Biochemist: The target is CRISPR-associated endoribonuclease Cas2: MYVIVVYDVNVDRVNRIKKFLRRYLTWIQNSVFEGEITPADLEEVKMGIREIIDEDEDMVVIYRLPSSKSLNREIMGVDKSGSEEII

The starting minibinder is: DKEIRALRYPFNKLANELEAEGKVSKATANEMRALVAGITSDAEAEEEAVLGFVEILRELKNQ

Co-folded model of the target and the binder:
């Protein structure tokens, strides 16, 4: 399956999550990874993300784009929907 | 919708960071933010927006 991972992770943890994700996916730019991955490897990715992030500060969005199915996504970490980042 | 705003947040933050770092022009950053605005509850619209955003990122990687 094809996945896209986008994250907003504190600078204290960003190098850790980037180094971890590089084992499974291709770094594109800044906080974005992509690539073909197996379901088993995706579960390993999710487990590692949980071990690295601070659930109170960090956010990770995982998009699953199967060639024959609708877009599927998962959000890990804090829900930042009320953030004022958009100005 | 709170979920939709949460999905847009990391993309908008990234577009703003790239512009601030000088990695994209203002025009490209505006295009990226316009793509993010296309992230709605419509699954086809969200897919198109996310893939378009990522395509811009791939082009930056290749420069």
């Amino acid at each position: 399956m094809y996945v896209i991972v986008v994250y907003d992770v504190n600078v204290d943890r960003v190098n850790r999550i980037k180094k971890f994700l590089r084992r499974y996916l291709t770094w594109i730019q800044n906080s974005v990874f992509e690539g073909e991955i197996t379901p088993a490897d995706l579960e390993e990715v999710k487990m590692g993300i949980r071990e690295i992030i601070d659930e109170d500060e960090d956010m990770v969005v995982i998009y699953r784009l199967p060639s024959s199915k609708s877009l599927n996504r998962e959000i890990m970490g804090v829900d930042k929907s009320g953030s004022e980042e958009i100005i | 919708d709170k979920e939709i705003r949460a999905l847009r947040y990391p993309f908008n933050k990234l577009a703003n960071e790239l512009e601030a770092e000088g990695k994209v022009s203002k025009a490209t950053a505006n295009e990226m933010r316009a793509l993010v605005a296309g992230i709605t509850s419509d699954a086809e619209a969200e897919e198109e927006a996310v893939l378009g955003f990522v395509e811009i990122l791939r082009e930056l990687k290749n420069q």

Structural biologist: Every structure and effect on binding here is a model's prediction, presumably a reasonable guess, but not a measurement.

Biochemist: What does L7Q/N16Y do to the binder?

Structural biologist: Both sit in helix 1, where Leu7 rests on the target's Val61, Arg73 and Ile75, and Asn16 has no lasting contact. The mutant ranks worse. Gln7 only grazes target Tyr63 and Tyr16 finds no partner, so lost hydrophobic packing is the likely cause.

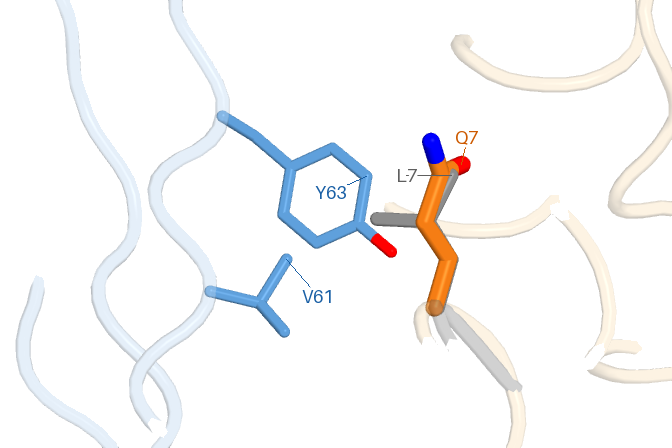
L7Q near target Val61 and Tyr63, with the old binder overlaid on the new pose, the old side chain gray, the new one orange and target residues blue. The close-ups each come from a single predicted structure, whose polar contacts are dashed; the discussion ignores those that don't recur across predictions.

Biochemist: And F11H, in the same helix?

Structural biologist: Phe11 lies against the target's Val6 and Tyr63. With histidine, predicted affinity is lower. The model cannot place this mutant reliably, but histidine may be too polar for that patch.

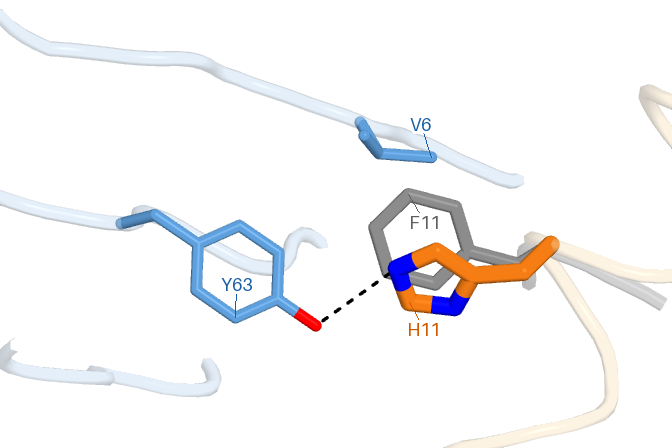
F11H beside target Val6 and Tyr63.

Biochemist: What about E47M, in helix 3?

Structural biologist: Glu47 leans on target Leu71. This mutant is a far poorer predicted binder. Methionine might seem a natural partner for leucine, but the pose is uncertain, leaving no contacts to explain the drop.

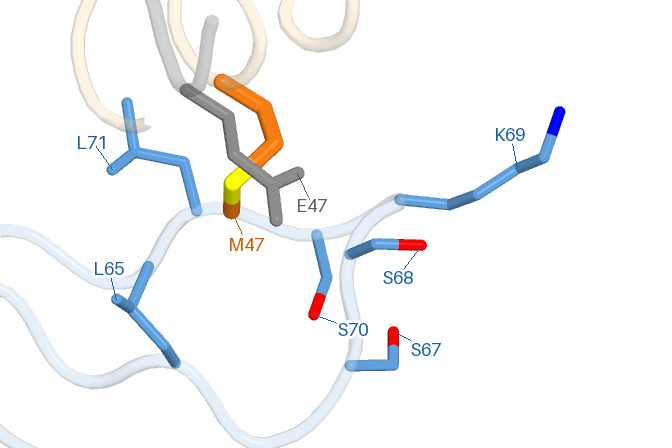
E47M with target Leu65 and Ser67 through Leu71.

Biochemist: How does F11V/E17D fare?

Structural biologist: Phe11 covers target Val6 and Tyr63, while Glu17, further along helix 1, brushes target Asn30. The pair ranks far worse and has no dependable pose. Valine may be too short, and it suits helices poorly, though Asp17 could contribute.

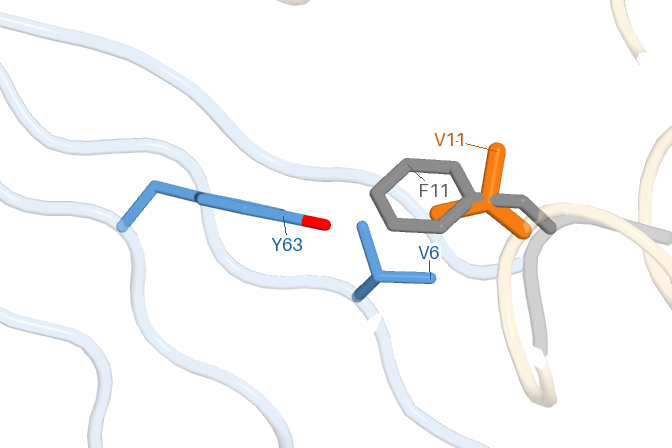
F11V beside target Val6 and Tyr63.

Biochemist: What happens with L18Y/K26P/A43E/E47A?

Structural biologist: Leu18 in helix 1 skims target Gln29 and Asn30, and Lys26 in helix 2 has no regular partner. In helix 3, Ala43 grazes target Leu71 and Glu47 rests on it. The mutant is predicted to bind better and becomes the baseline.

Tyr18 lies against target Gln29 and Asn30, hydrogen-bonding to the former and to the latter's backbone. Ala47 fits against target Ser68 and Leu71, Glu43 makes only glancing contacts, and Pro26 stays uninvolved. Binder Glu44 also meets target Lys69, and binder Leu57 gains a backbone hydrogen bond to target Gln29. Tyrosine's hydroxyl plausibly suits that polar patch, but no edit can be credited alone.

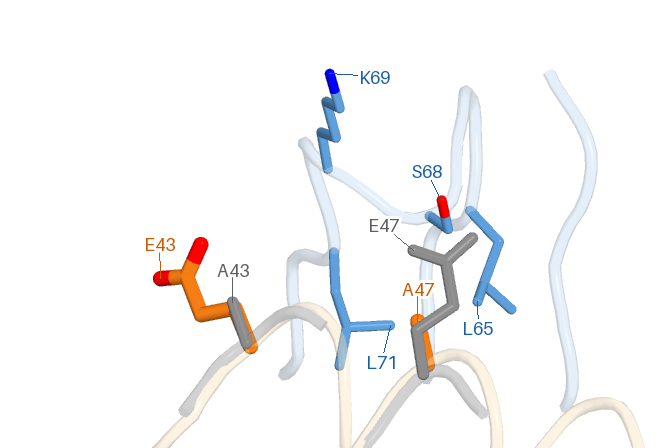
E47A and A43E with target Leu65, Ser68, Lys69 and Leu71.

Biochemist: From that baseline, what does E3A/L57R do?

Structural biologist: Glu3 in helix 1 forms a salt bridge with target Arg73. Leu57 in helix 3 has that backbone bond and presses on target Gln29 and Val32. By the model, the mutant is far less likely to bind, and its placement is unclear. Losing the bridge, putting a charge against valine, or both could be responsible.

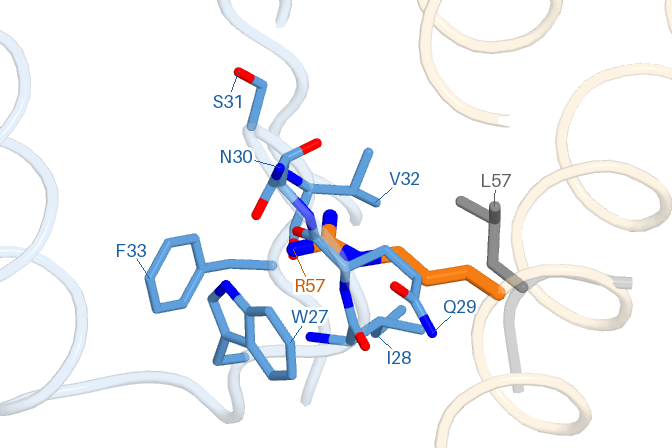
L57R overlaid on the earlier pose, with target Trp27 through Phe33.

Biochemist: And A6G/E43K/E44Q/L51Y?

Structural biologist: Ala6 in helix 1 brushes target Met59. In helix 3, Glu43 skims target Ser68, Lys69 and Leu71, Glu44 meets target Lys69, and Leu51 sits on target Leu65. Predicted affinity is far lower. Gly6 still grazes target Met59 and Tyr51 reaches target Leu65 and Leu71, but Lys43 and Gln44 lose contact. Removing negative charge near a target lysine may hurt, as may glycine in a helix.

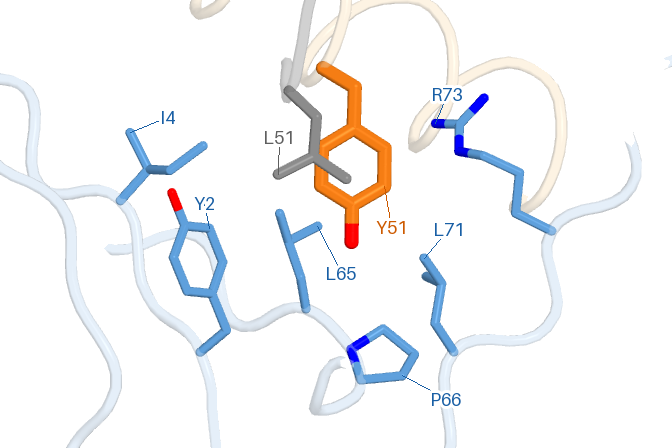
L51Y among target residues including Tyr2, Ile4, Leu65 and Leu71.

Biochemist: What about F11D/K13R?

Structural biologist: In helix 1, Phe11 contacts target Val6 and Tyr63, and Lys13 makes a salt bridge with target Asp8. The mutant is predicted to bind far worse, with no trustworthy pose. Arginine keeps the positive charge, so I mainly suspect aspartate facing a hydrophobic surface.

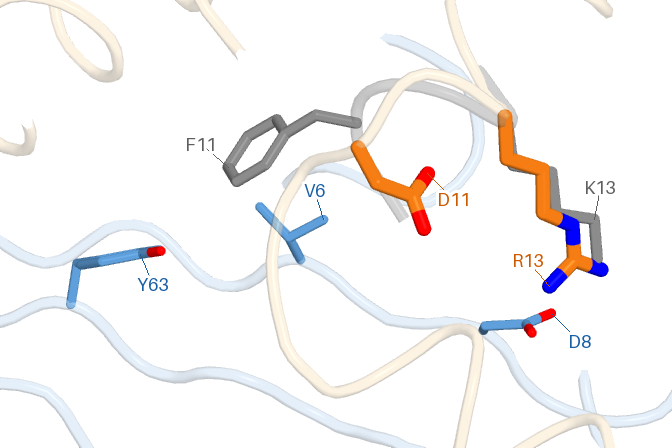
F11D/K13R overlaid on the earlier pose, with target Val6, Asp8 and Tyr63.

Biochemist: How does P10L do?

Structural biologist: Pro10 in helix 1 touches target Val6 and Met59. The mutant is a better predicted binder and becomes the baseline. Leu10 keeps those partners and adds target Tyr7, Asp8 and Val61. Leucine probably covers these strands more fully, and it favors a helix more than proline does. That apparently outweighs losing the salt bridge from binder Glu3 to target Arg73 and some packing by binder Leu7 and Tyr9.

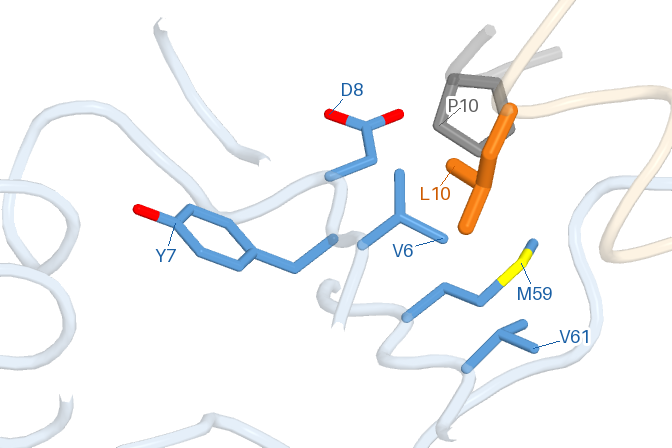
P10L with target Val6, Tyr7, Asp8, Met59 and Val61.

Biochemist: What comes of F11L/N30Q?

Structural biologist: In this baseline Phe11 rests on target Val6, and the binder's Asn30, in helix 2, has no stable contact. The mutant ranks about the same, so the baseline stays. Leu11 still meets target Val6 and Gln30 remains free, suggesting that position 11 can do without an aromatic ring.

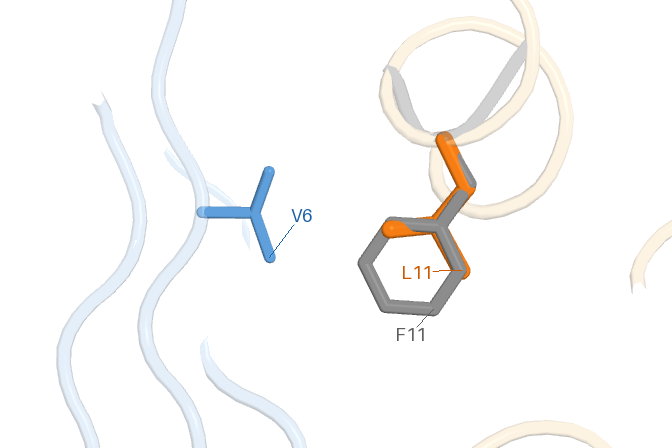
F11L beside target Val6.

Biochemist: And R5V/T40E/E46M/L60H?

Structural biologist: Arg5 in helix 1 and Thr40 in a loop have no lasting partners here. In helix 3, Glu46 lies on target Tyr63 and Leu60 grazes target Gln29. The mutant is less likely to bind, by the model.

Yet Val5 reaches target Ser81, and Met46 spreads over target Tyr63, Leu71 and Arg73. Glu40 stays free, His60 takes over the backbone bond to target Gln29 from binder Leu57, and other hydrogen bonds appear. These contacts don't readily explain the decline.

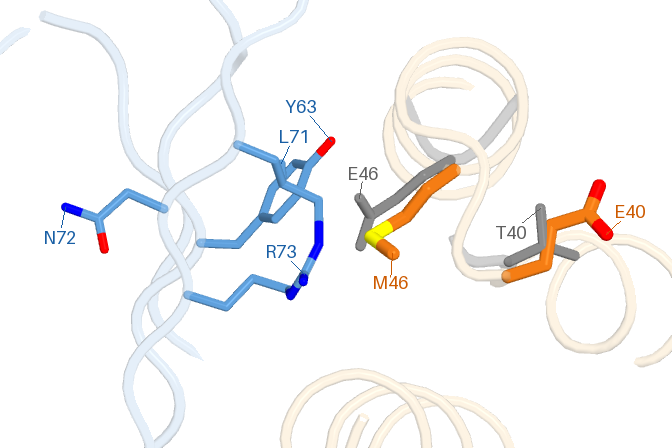
E46M and T40E with target Tyr63, Leu71, Asn72 and Arg73.

Biochemist: What does L14A do?

Structural biologist: Leu14 in helix 1 only brushes target Asn30 and Val32. Predicted affinity is lower with alanine. Ala14 loses touch with the target, while binder Leu57 gains contact with target Ile28 but loses its bond to target Gln29. Even a lightly touching leucine may fill useful space.

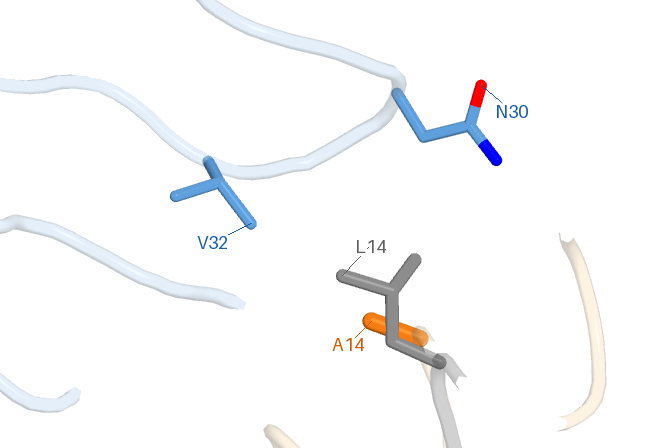
L14A near target Asn30 and Val32.

Biochemist: How about L10F/E43D?

Structural biologist: Leu10 spans target Val6, Tyr7, Asp8, Met59 and Val61, and Glu43 now rests on target Pro66. This pair ranks worse. Phe10 keeps the same partners, Asp43 just skims target Leu71, and binder Tyr18 and Leu57 lose their hydrogen bonds to target Gln29. The bulkier ring may nudge the binder out of place, though the shorter Asp43 could also matter.

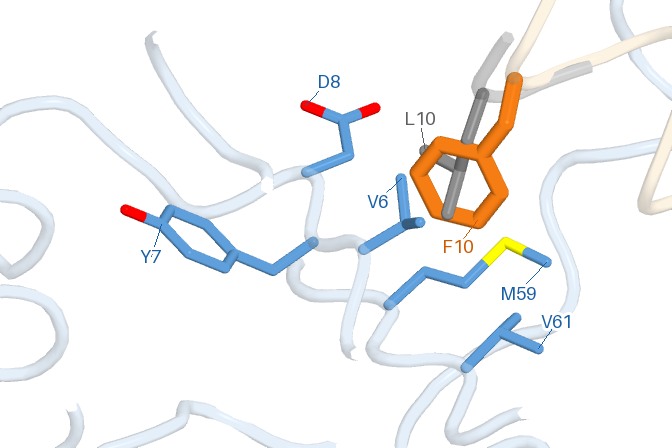
L10F with target Val6, Tyr7, Asp8, Met59 and Val61.

Biochemist: And D1N/F11Y?

Structural biologist: Asp1, at the binder's tip, has no consistent contact, and Phe11 sits on target Val6. The mutant is a far poorer predicted binder, and its pose is unresolved. Tyrosine's hydroxyl is the likelier culprit. Although most edits at position 11 come paired with another, all fit a need for a sizeable, wholly nonpolar side chain.

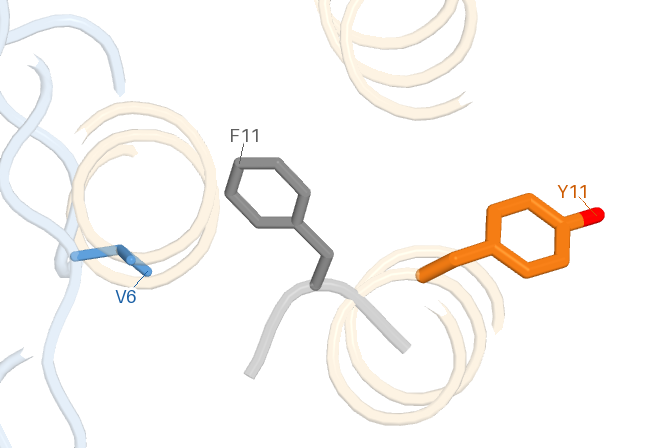
F11Y overlaid on the earlier pose, beside target Val6.

Biochemist: What happens with Y9R/E43P?

Structural biologist: Tyr9 in helix 1 lies on target Met59, and Glu43 on target Pro66. The mutant is predicted to bind far better and becomes the baseline.

The binder shifts, with Arg9 against target Ser83 and Pro43 grazing target Lys69 and Ser70. Binder Glu3 regains its salt bridge to target Arg73, and binder Ala6 and Leu7 settle on target Met59 and Ile75, respectively. Binder Tyr18 loses its hydrogen bond to target Gln29, and binder Glu46 and Leu51 give up some packing. Helix 1 may be seated better, but either edit could drive that.

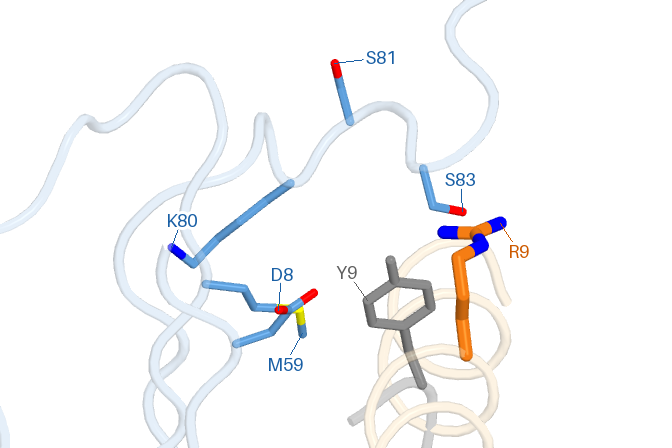
Y9R with target Asp8, Met59, Lys80, Ser81 and Ser83.

Biochemist: What about L7A/Y18V/P26K/A47M?

Structural biologist: Leu7 contacts target Val61, Arg73 and Ile75, and Tyr18 lies on target Gln29 and Asn30, bonding to the latter's backbone. Pro26 has no partner, and Ala47 meets target Ser70 and Leu71. The mutant ranks far worse and cannot be placed with confidence. Shrinking Leu7 and Tyr18 probably removes packing, and methionine at 47 also ranks poorly as a lone edit, but their shares can't be separated.

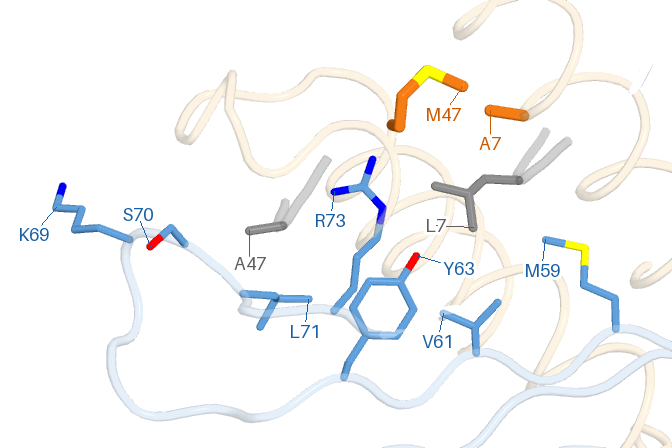
L7A and A47M overlaid on the earlier pose, with target residues including Val61, Ser70, Leu71 and Arg73.

Biochemist: Which design is best overall?

Structural biologist: The one carrying Y9R/P10L/L18Y/K26P/A43P/E47A, which ranks far better than the start and has a confidently predicted interface: DKEIRALRRLFNKLANEYEAEGKVSPATANEMRALVAGITSDPEAEAEAVLGFVEILRELKNQ

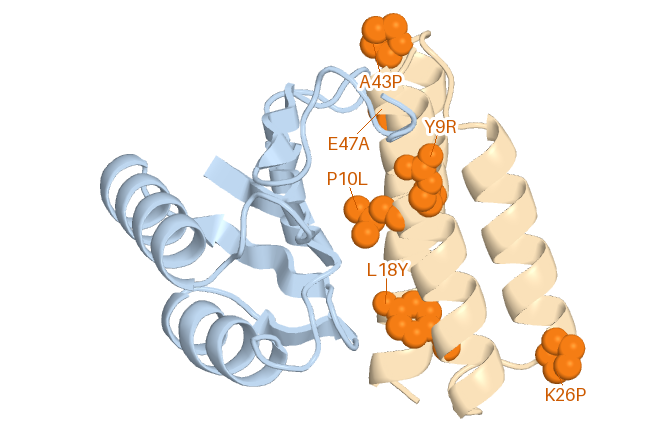
The final complex, with the target pale blue, the binder pale orange and side chains that differ from the start as orange spheres.

Biochemist: So what does this target want from a binder?

Structural biologist: The predictions favor a hydrophobic face on helices 1 and 3, laid over the target's strands around Val6, Met59, Val61 and Tyr63. That means leucine at binder positions 7 and 10, and phenylalanine or leucine at 11, with Leu14, Val50, Leu51, Val54 and Leu57 extending the face and a small Ala47 beside target Leu71. Only the gain from Leu10 is isolated by a single edit.

Around that face they favor polar partners. Binder Tyr18 bonds to the backbone of target Asn30, and Arg9, which arrives together with Pro43, meets target Ser83. Salt bridges join binder Glu3 and Glu46 to target Arg73, Arg5 to target Glu84, Lys13 to target Asp8, and Arg58 to target Glu34.

The predictions disfavor histidine at binder position 11, alanine at 14 and methionine at 47. Less certainly, since the edits come in groups, they disfavor valine, aspartate or tyrosine at 11, a small or polar residue at 7, phenylalanine in place of Leu10, and arginine at 57.